Tuning an antibody Fv against a Flavobacterium GntR-type protein

The target is an HTH GntR-type domain-containing protein from Flavobacterium, and the sequence used may be just one domain of it.

Target: MIKKMTKSVTNIIVNIDNDSSVPKYNQIEQCISNDIINGKIKKGQRIPSITELSNSCSISKDTVGKAYKILRQRNLVFPVFGKGYYVSDNIPVF

Starting Fv: VH: EVQLQQSGADLVKPGASVKLSCTASGFLSASGVIHWVKQRPEQGLEWIGRIYPDDGETKYDPKFQGKATITTDTSSNTAYLQLSSLTSEDTAVYYCASRMYVGRKPTLYWGQGTSVTVSS VL: DIQMTQSPASLSASVGETVTITCRASGNINNDLAWYQQKQGKSPQLLVYSASKLADGVPSRFSGSGSGTQYSLKINSLQPEDFGSYYCQHRHNGLNTFGGGTKLEIK

The two are predicted to dock like this:
Amino acid sequence: MIKKMTKSVTNIIVNIDNDSSVPKYNQIEQCISNDIINGKIKKGQRIPSITELSNSCSISKDTVGKAYKILRQRNLVFPVFGKGYYVSDNIPVF
Amino acid sequence: EVQLQQSGADLVKPGASVKLSCTASGFLSASGVIHWVKQRPEQGLEWIGRIYPDDGETKYDPKFQGKATITTDTSSNTAYLQLSSLTSEDTAVYYCASRMYVGRKPTLYWGQGTSVTVSS
Amino acid sequence: DIQMTQSPASLSASVGETVTITCRASGNINNDLAWYQQKQGKSPQLLVYSASKLADGVPSRFSGSGSGTQYSLKINSLQPEDFGSYYCQHRHNGLNTFGGGTKLEIK
């Protein structure tokens, strides 16, 4: 029996191609960034925590963490202590 | 309201080093970023680099590699810019700027600037 | 690697006039462009983000536009407080680049 995650966790589907020459962290980053850019994930929306995405996609926390750092460096997401990651408004290009 | 308070003006000799500070009056957000920007007299803005306070990771413009070192002290809500081997080209006003999140709203704050004068 | 060319470097105008400042990128920057105002003796302040969105508290006489490689900041009906320097700014691969600046002076 699978308990549904009922908190404000976004259902993000990340399909990893294990045979691709593209590193897994890049595949995750590109998937999420495309969803943000295309508006599937909206400004202010919460995305899964590193642990939540690691578990749901069977991908190591280190790999998910690296993808999330790239998303942060692009100002697409920001961490909120104790709450996870949220889609940012890219107000300052900084 | 967050304010960034920068250290006072410095008059320094060529070849020396200087360490400038930038202190947030409120909570430094772990999700934030601190940038340093240089402006020589009557000239434009130059980005020096940035640091993430939560993990200390830095990135520099290649022109400032070896010249600038950015650090933070999270216990005092302070970022630092150290400039080494000073020359007359380092005479400028130096600004810190920070994107911080209050709740989930990002806001960009600027310090007032610190004047550094390098003279023999 | 993206280069930013801002023009003009200097502009003289009278109160009440409309001026336009441009910023040209060497490649497509997908509206990831900000405009800053710096009044004499003051820190820079954000005017426009995402090419066309006004920052909080910025008067509606300011507007940003553009796409791809060409972007503009327009100031309608200049006021005395609008004189100063203006900079565009873009981020690429974690590096930030300011345009060369435009000094707007009273005629």
């Amino acid at each position: 029996m699978i308990k549904k995650m009922t908190k404000s966790v976004t259902n993000i589907i990340v399909n990893i191609d294990n045979d691709s020459s593209v590193p897994k962290y890049n595949q995750i980053e590109q998937c999420i960034s495309n969803d943000i850019i295309n508006g599937k994930i909206k400004k202010g929306q919460r995305i899964p925590s590193i642990t939540e995405l690691s578990n749901s996609c069977s991908i190591s926390k280190d790999t998910v963490g690296k993808a999330y750092k790239i998303l942060r460096q692009r100002n697409l997401v920001f961490p909120v202590f104790g709450k996870g990651y949220y889609v940012s408004d890219n107000i300052p290009v900084f | 309201e967050v304010q960034l308070q920068q250290s006072g003006a410095d008059l320094v000799k060529p070849g020396a080093s200087v360490k400038l500070s930038c202190t947030a009056s409120g909570f430094l957000s772990a999700s934030g970023v601190i940038h340093w920007v240089k402006q020589r007299p009557e000239q434009g803005l130059e980005w020096i680099g940035r640091i993430y306070p939560d993990d200390g990771e830095t990135k520099y413009d290649p022109k400032f590699q070896g010249k600038a070192t950015i650090t933070t002290d999270t216990s005092s809500n302070t970022a630092y810019l150290q400039l080494s081997s000073l020359t007359s080209e380092d005479t400028a006003v130096y600004y810190c700027a920070s994107r911080m999140y209050v709740g989930r709203k990002p806001t960009l704050y600027w310090g007032q600037g610190t004047s550094v004068t390098v003279s023999s | 690697d993206i280069q930013m060319t801002q023009s003009p470097a200097s502009l003289s105008a009278s109160v009440g006039e409309t001026v336009t400042i441009t910023c040209r990128a060497s490649g497509n920057i997908n509206n990831d462009l900000a405009w800053y105002q710096q009044k004499q003796g003051k820190s820079p302040q954000l005017l426009v983000y995402s090419a066309s969105k006004l920052a909080d508290g910025v008067p509606s006489r300011f507007s940003g536009s553009g796409s791809g490689t060409q972007y503009s900041l327009k100031i309608n009906s200049l006021q005395p407080e609008d004189f100063g320097s203006y900079y565009c700014q873009h981020r690429h691969n974690g590096l930030n680049t300011f345009g060369g600046g435009t000094k707007l002076e009273i005629k």

Numbering is sequential along each chain. Binder residues carry VH or VL, and all others belong to the target. The site runs from a basic helix (Lys69 to Arg74), past Asn75 and a strand bearing Phe78 and Pro79, to the hydrophobic tail, Ile91 to Phe94. Every structure and outcome here is a model's prediction, untested by experiment. Each round edits the parent, meaning the best design so far, and is compared with it.

Round 1. VL A34W/R91I changes two neighbors of Val93. VL Ala34 rests against it, while VL Arg91 lies along Arg74, Asn75 and Val93 and hydrogen-bonds to the backbone of Arg74 and Val93. The pair is predicted to be damaging. No reliable pose emerges, but tryptophan may crowd the tail, and isoleucine has no side-chain hydrogen-bond donor.

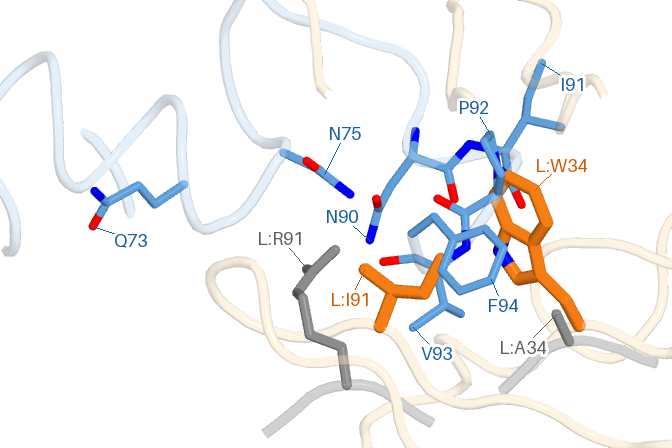
VL R91I and A34W laid onto the parent's pose near Asn75, Val93 and Phe94, with old side chains gray, new ones orange and target residues blue. These views use one predicted model apiece and draw its polar contacts as dashes; a bond that most other predictions lack is treated as absent in the text.

Round 2. In VH R99N/VL N96V, the outgoing arginine touches Pro92 and hydrogen-bonds to Asn75 and the Phe94 backbone; VL Asn96 contacts Phe94. The result is a predicted loss, with the binding geometry uncertain. Asparagine may be too short to bridge Asn75 and the tail, though the valine could also contribute.

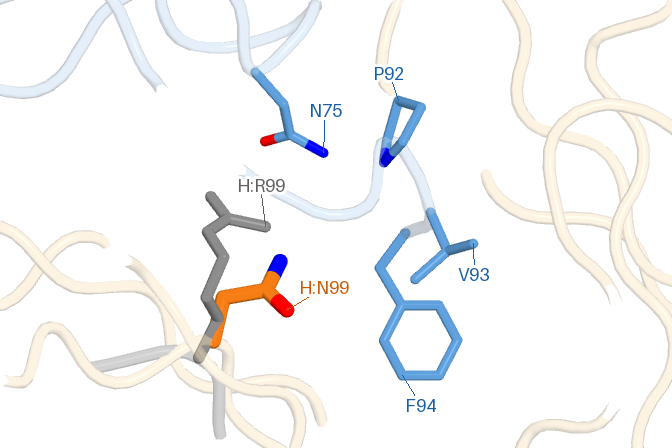
VH R99N near Asn75, Pro92 and Phe94.

Round 3. VH R99Y/VL A34I replaces the same bridging arginine, along with the alanine beside Val93. This too is predicted to be damaging, and the model cannot place the Fv with confidence. Tyrosine has length but lacks arginine's charge and multiple donors, while isoleucine may need more room than Val93 leaves.

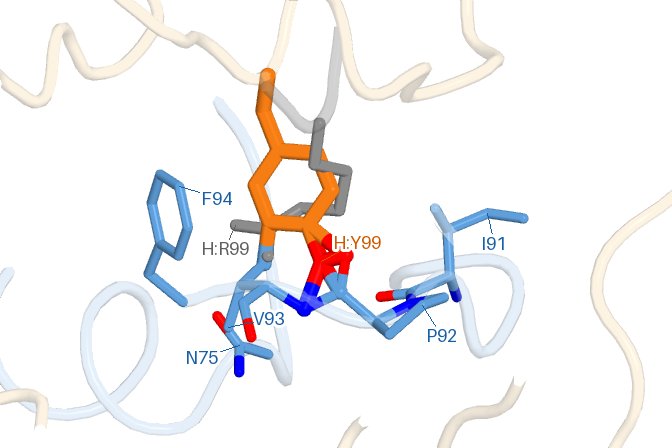
VH R99Y near Asn75, Val93 and Phe94.

Round 4. VH S31N/R50Y alters CDR-H1 and CDR-H2. VH Ser31 touches Pro79 and bonds to Arg72 through its backbone, and VH Arg50 only grazes Gln73. A predicted loss follows. Without a dependable pose, the contacts do not explain it.

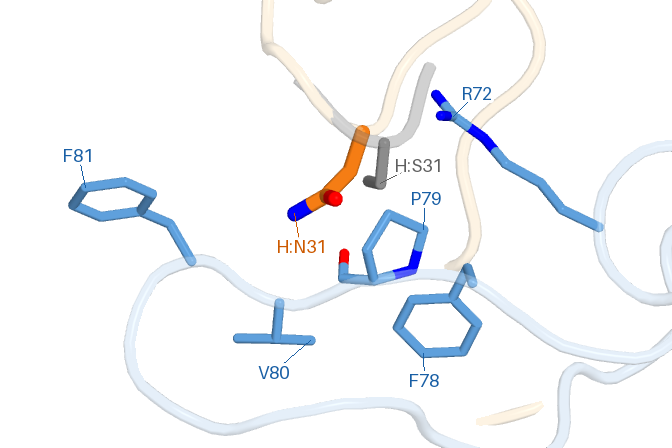
VH S31N superposed on the parent's pose near Arg72, Phe78 and Pro79.

Round 5. Both swaps in VL R91Y/N96D fall in CDR-L3, where the arginine holds the backbone of Arg74 and Val93 and the asparagine meets Phe94. The variant is a predicted loss and has no well-defined pose. Tyrosine probably cannot reproduce arginine's bonds, and a carboxylate beside a phenyl ring may be costly to bury.

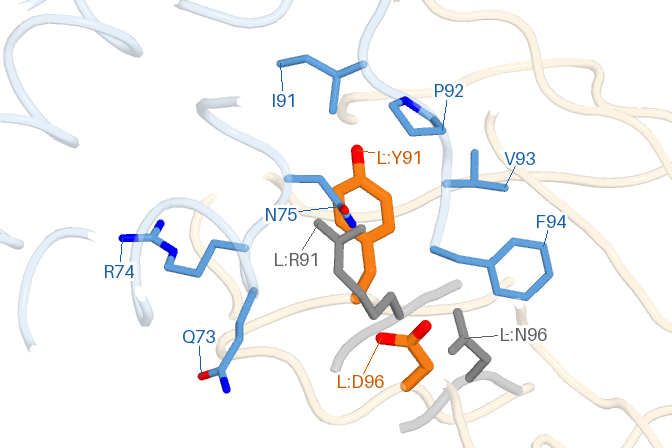
VL R91Y and N96D near Arg74, Val93 and Phe94.

Round 6. VH Y101S/VL Y49I removes two rings, the first lying against Phe78 and the second against Ile91. Together the swaps are predicted to be damaging. The new contacts are unresolved, but smaller side chains would plausibly cover these hydrophobic residues less well.

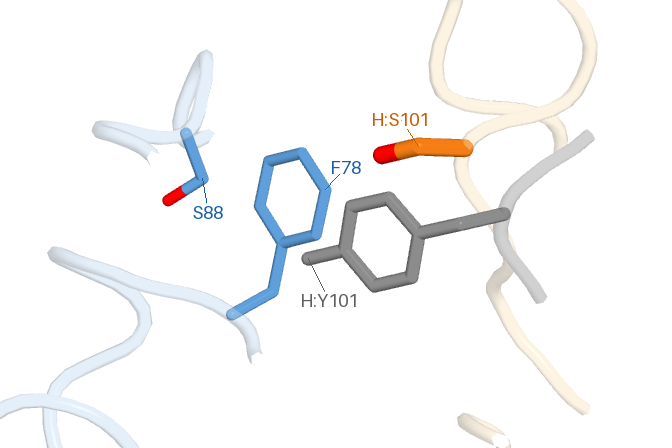
VH Y101S overlaid on the parent's pose beside Phe78 and Ser88.

Round 7. VH L108D/VL D32N replaces a leucine that presses on Phe94 and an aspartate that only brushes Val93. The predicted loss is large, and no trustworthy pose remains. A short acidic side chain seems ill suited to the pocket around Phe94, but the VL swap may share the blame.

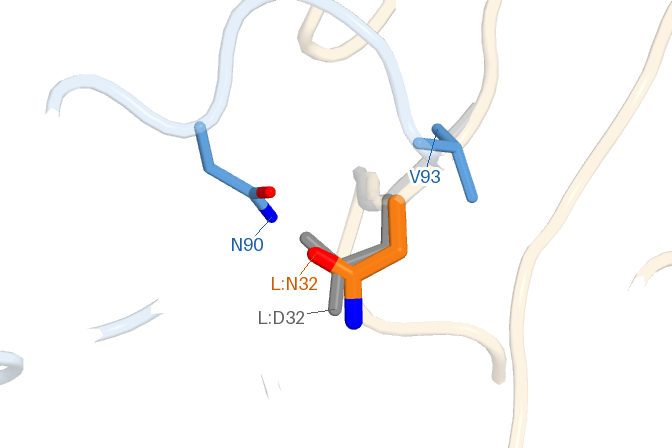
VL D32N set onto the parent's pose near Asn90 and Val93.

Round 8. VL L33D/Y49F changes a leucine with marginal contact to Val93 and the tyrosine against Ile91. The combination is predicted to be damaging, with the Fv's placement unclear. Phenylalanine keeps the ring, so suspicion leans toward the aspartate: this leucine usually points into the VL core, where a charge could unsettle CDR-L1.

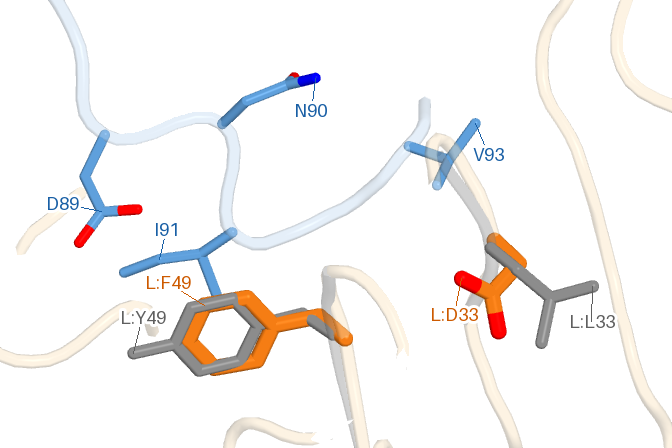
VL Y49F and L33D laid onto the parent's pose near Ile91 and Val93.

Round 9. VH Y101A/VL L33A trims the tyrosine on Phe78 and the leucine at the fringe of Val93. The outcome is a predicted loss, again without a credible pose. As in rounds 6 and 8, lost cover for Phe78 or weaker support for CDR-L1 could be responsible.

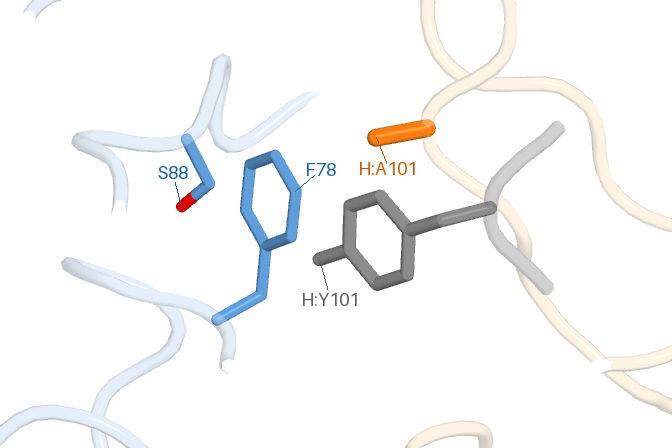
VH Y101A superposed on the parent's pose beside Phe78 and Ser88.

Round 10. VH G32A/R104Y replaces a glycine whose backbone bonds to Arg72 and an arginine lying against Phe78 and Tyr86. The predicted gain is large, and this variant becomes the parent. VH Tyr104 settles against Lys43, Gly44, Phe78 and Asp89, forming a backbone-to-backbone hydrogen bond with Asp89. Nearby, VH Tyr101 now bonds to Ser88 and VH Pro106 reaches Asp89. VH Ala32 only skims Arg72, and the salt bridge from VH Asp55 to Lys69 disappears, as does the packing of VL Arg91 on Val93. The tyrosine is the likelier contributor, since a neutral ring should suit a patch next to a lysine better than arginine does, but neither swap is tested alone.

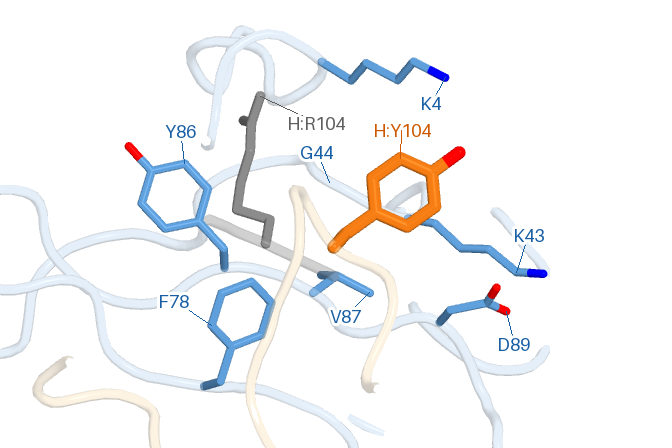
VH R104Y among Lys43, Gly44, Phe78, Tyr86 and Asp89.

Round 11. VH Y104W/VL D32N enlarges the ring that sits between Lys43, Phe78 and Asp89, and neutralizes an aspartate now just grazing Pro92. This is predicted to be severely damaging, and the pose becomes unreliable. VL D32N has now appeared in two large losses, hinting that the aspartate matters in a way its faint contacts do not explain.

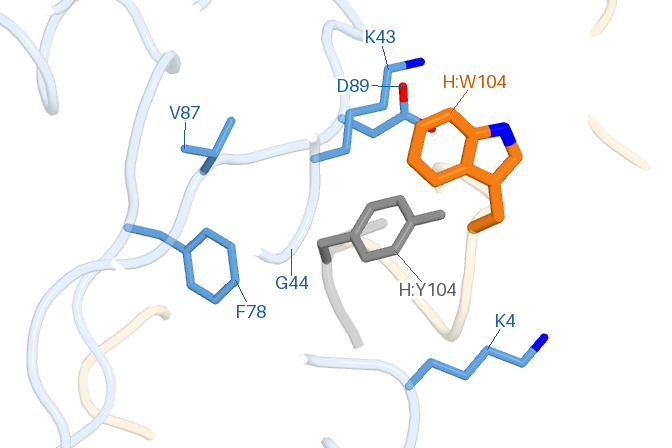
VH Y104W overlaid on the parent's pose near Lys43, Gly44, Phe78 and Asp89.

Round 12. VH E57D/P106G shortens a glutamate that has no consistent target contact and removes a proline resting on Asp89 and Ile91. The pair is predicted to be advantageous and is carried forward as the new parent. VH Asp57 forms a salt bridge with Lys69, and the backbone of VH Gly106 hydrogen-bonds to Asp89, plausibly using the amide hydrogen that proline lacks. VH Ala32 gains a backbone bond to Arg72, VH Arg50 bonds to Gln73, and VH Tyr104 extends to Ser88, although VH Tyr101 loses its bond there. Either swap, or both, could account for the gain.

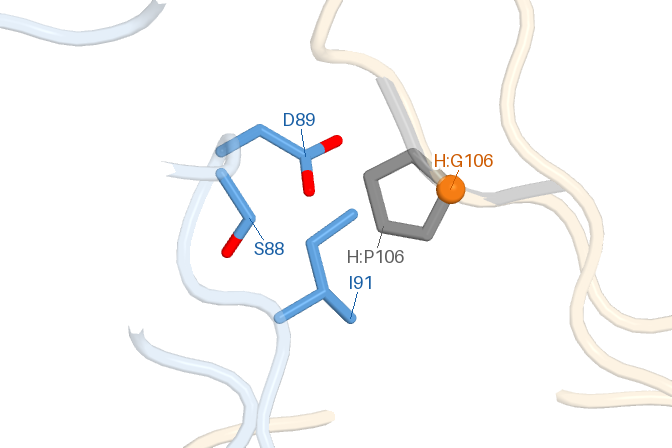
VH P106G near Ser88, Asp89 and Ile91.

Round 13. VH T107I/L108I changes a threonine with no lasting target contact and the leucine on Phe94. The swaps are predicted to be tolerated, and the parent stays. VH Ile107 makes no steady contact either, while VH Ile108 touches Val93 as well as Phe94. That may be offset by VH Ala97 and VL Gln89 slipping off Phe94, and VL Tyr49 off Pro92.

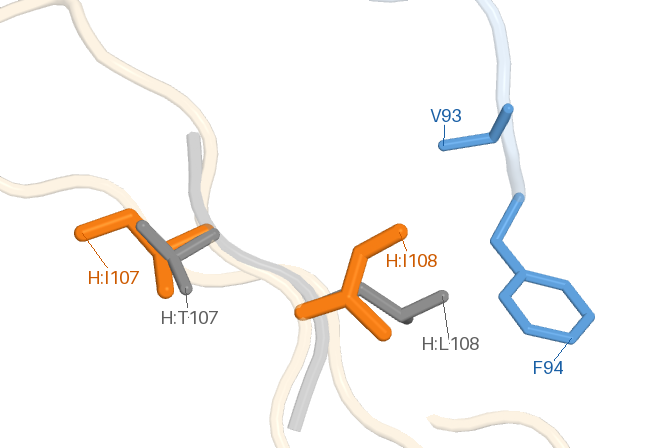
VH L108I and T107I near Val93 and Phe94.

Round 14. VH G106S/L108K replaces the glycine bonded to Asp89 and, again, the leucine on Phe94. The prediction is essentially neutral, so the parent is kept. VH Ser106 retains the backbone bond and adds a side-chain bond to Asp89. VH Lys108 lies against Phe94 and bonds to its backbone, its long hydrocarbon stem perhaps standing in for leucine as aspartate could not. However, VH Arg99 lets go of Asn75 and VL Arg91 of the Gln73 backbone, which may cancel any benefit.

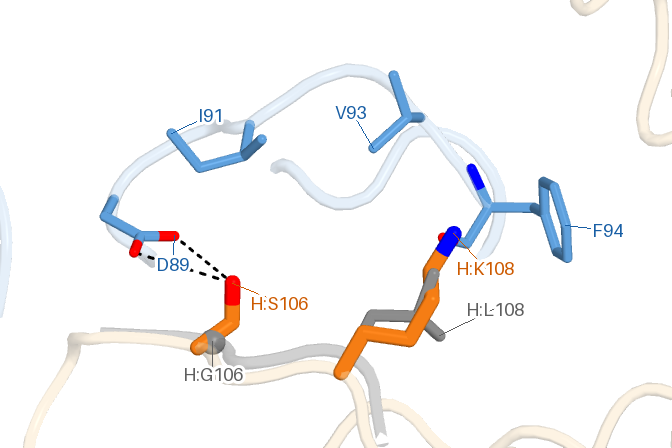
VH G106S and L108K near Asp89, Val93 and Phe94.

Round 15. VH Y52D/VL R91T removes a tyrosine lying against Arg72, and the arginine that now bonds to the backbone of Gln73 and Val93 while touching Arg74, Pro92 and Val93. A large predicted loss results. VH Asp52 makes a salt bridge with Arg72, but VL Thr91 has no stable contact, and CDR-H1 rearranges its hold on Arg72 and Pro79. Together with rounds 1 and 5, this suggests that arginine's reach and donors are needed to tie helix to tail, though losing the tyrosine may also hurt.

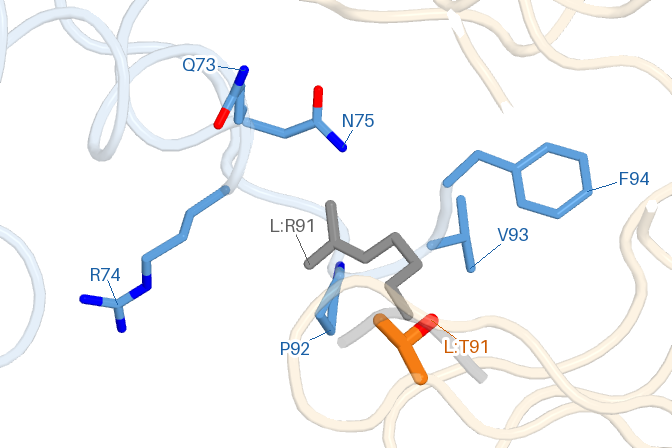
VL R91T near Gln73, Arg74, Pro92 and Val93.

Round 16. VH S31D/Y104W changes the serine on Pro79 and the tyrosine spanning Lys43, Gly44, Phe78, Ser88 and Asp89. The pair is predicted to be damaging. VH Asp31 touches Phe78 and Pro79, while VH Trp104 keeps the tyrosine's contacts except Phe78. The larger ring may fit less well, or the acid may be unwelcome on a hydrophobic strand. This loss is milder than in round 11, consistent with VL D32N adding harm there, although the parents differ.

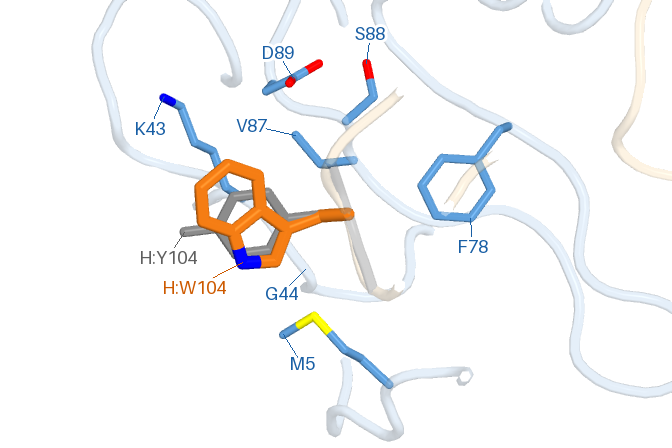
VH Y104W among Lys43, Gly44, Phe78, Ser88 and Asp89.

Round 17. VH G106S/VL Y49T swaps the glycine at Asp89 and the tyrosine covering Ile91 and Pro92. The result is a predicted loss. VH Ser106 bonds to Asp89 as before, VL Thr49 still touches Ile91 and Pro92, and VL Lys53 comes close to the like-charged Lys43. Since the serine was tolerated in round 14, albeit with another partner, the threonine is the likelier cause, perhaps because it covers the tail less fully.

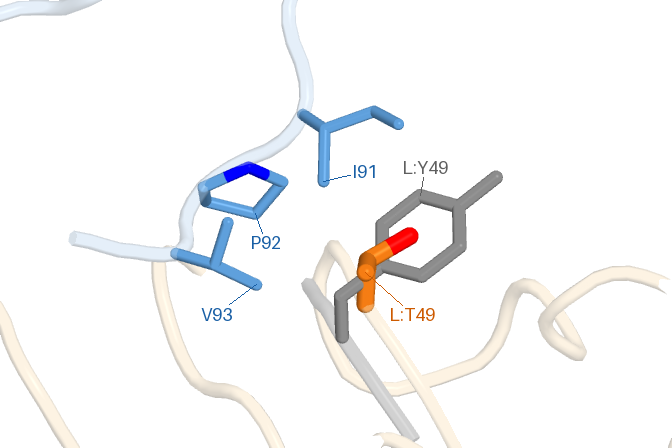
VL Y49T near Ile91, Pro92 and Val93.

The best design overall comes from round 12 and carries VH G32A/E57D/R104Y/P106G, with VL unchanged. It is a large predicted gain over the start, though its modelled interface is only moderately confident.

Final Fv: VH: EVQLQQSGADLVKPGASVKLSCTASGFLSASAVIHWVKQRPEQGLEWIGRIYPDDGDTKYDPKFQGKATITTDTSSNTAYLQLSSLTSEDTAVYYCASRMYVGYKGTLYWGQGTSVTVSS VL: DIQMTQSPASLSASVGETVTITCRASGNINNDLAWYQQKQGKSPQLLVYSASKLADGVPSRFSGSGSGTQYSLKINSLQPEDFGSYYCQHRHNGLNTFGGGTKLEIK

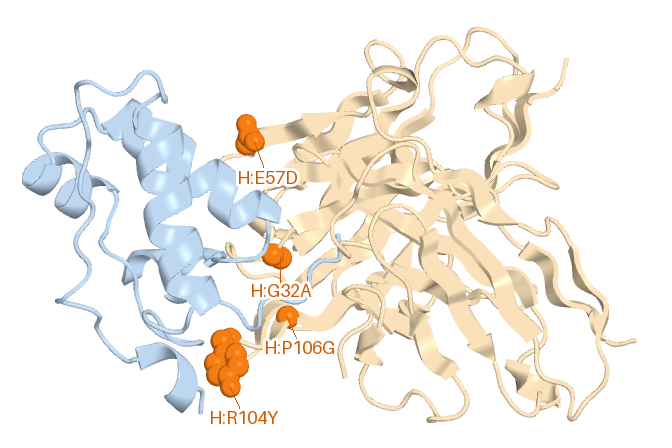
The whole final complex, with the target pale blue, the binder pale orange and side chains that differ from the start as orange spheres.

Because every round pairs two swaps, preferences at single positions remain inferences. The predictions favor enclosing Phe94 between the two domains, in a pocket that includes VH His35, Val37, Leu108 and Trp110 and VL Phe98. At VH 108, leucine, isoleucine and lysine all appear acceptable. Long hydrogen-bond donors, VH Arg99 and VL Arg91, tie the tail's backbone to Asn75 and Gln73, while the ring of VL Tyr49 covers Ile91 and Pro92.

Around Phe78, Ser88 and Asp89, the predictions favor tyrosines at VH 101 and 104, with glycine or serine at VH 106 offering a backbone bond to Asp89. On the basic helix, they favor aspartates at VH 54 and 57 for Arg72 and Lys69, with VH Tyr52 against Arg72.

They argue against replacing either bridging arginine, shrinking the contact tyrosines, putting acids beside Phe94, adding bulk at VL 34 or using tryptophan at VH 104. VL Asp32 and Leu33 also seem best left alone, even though they hardly reach the target.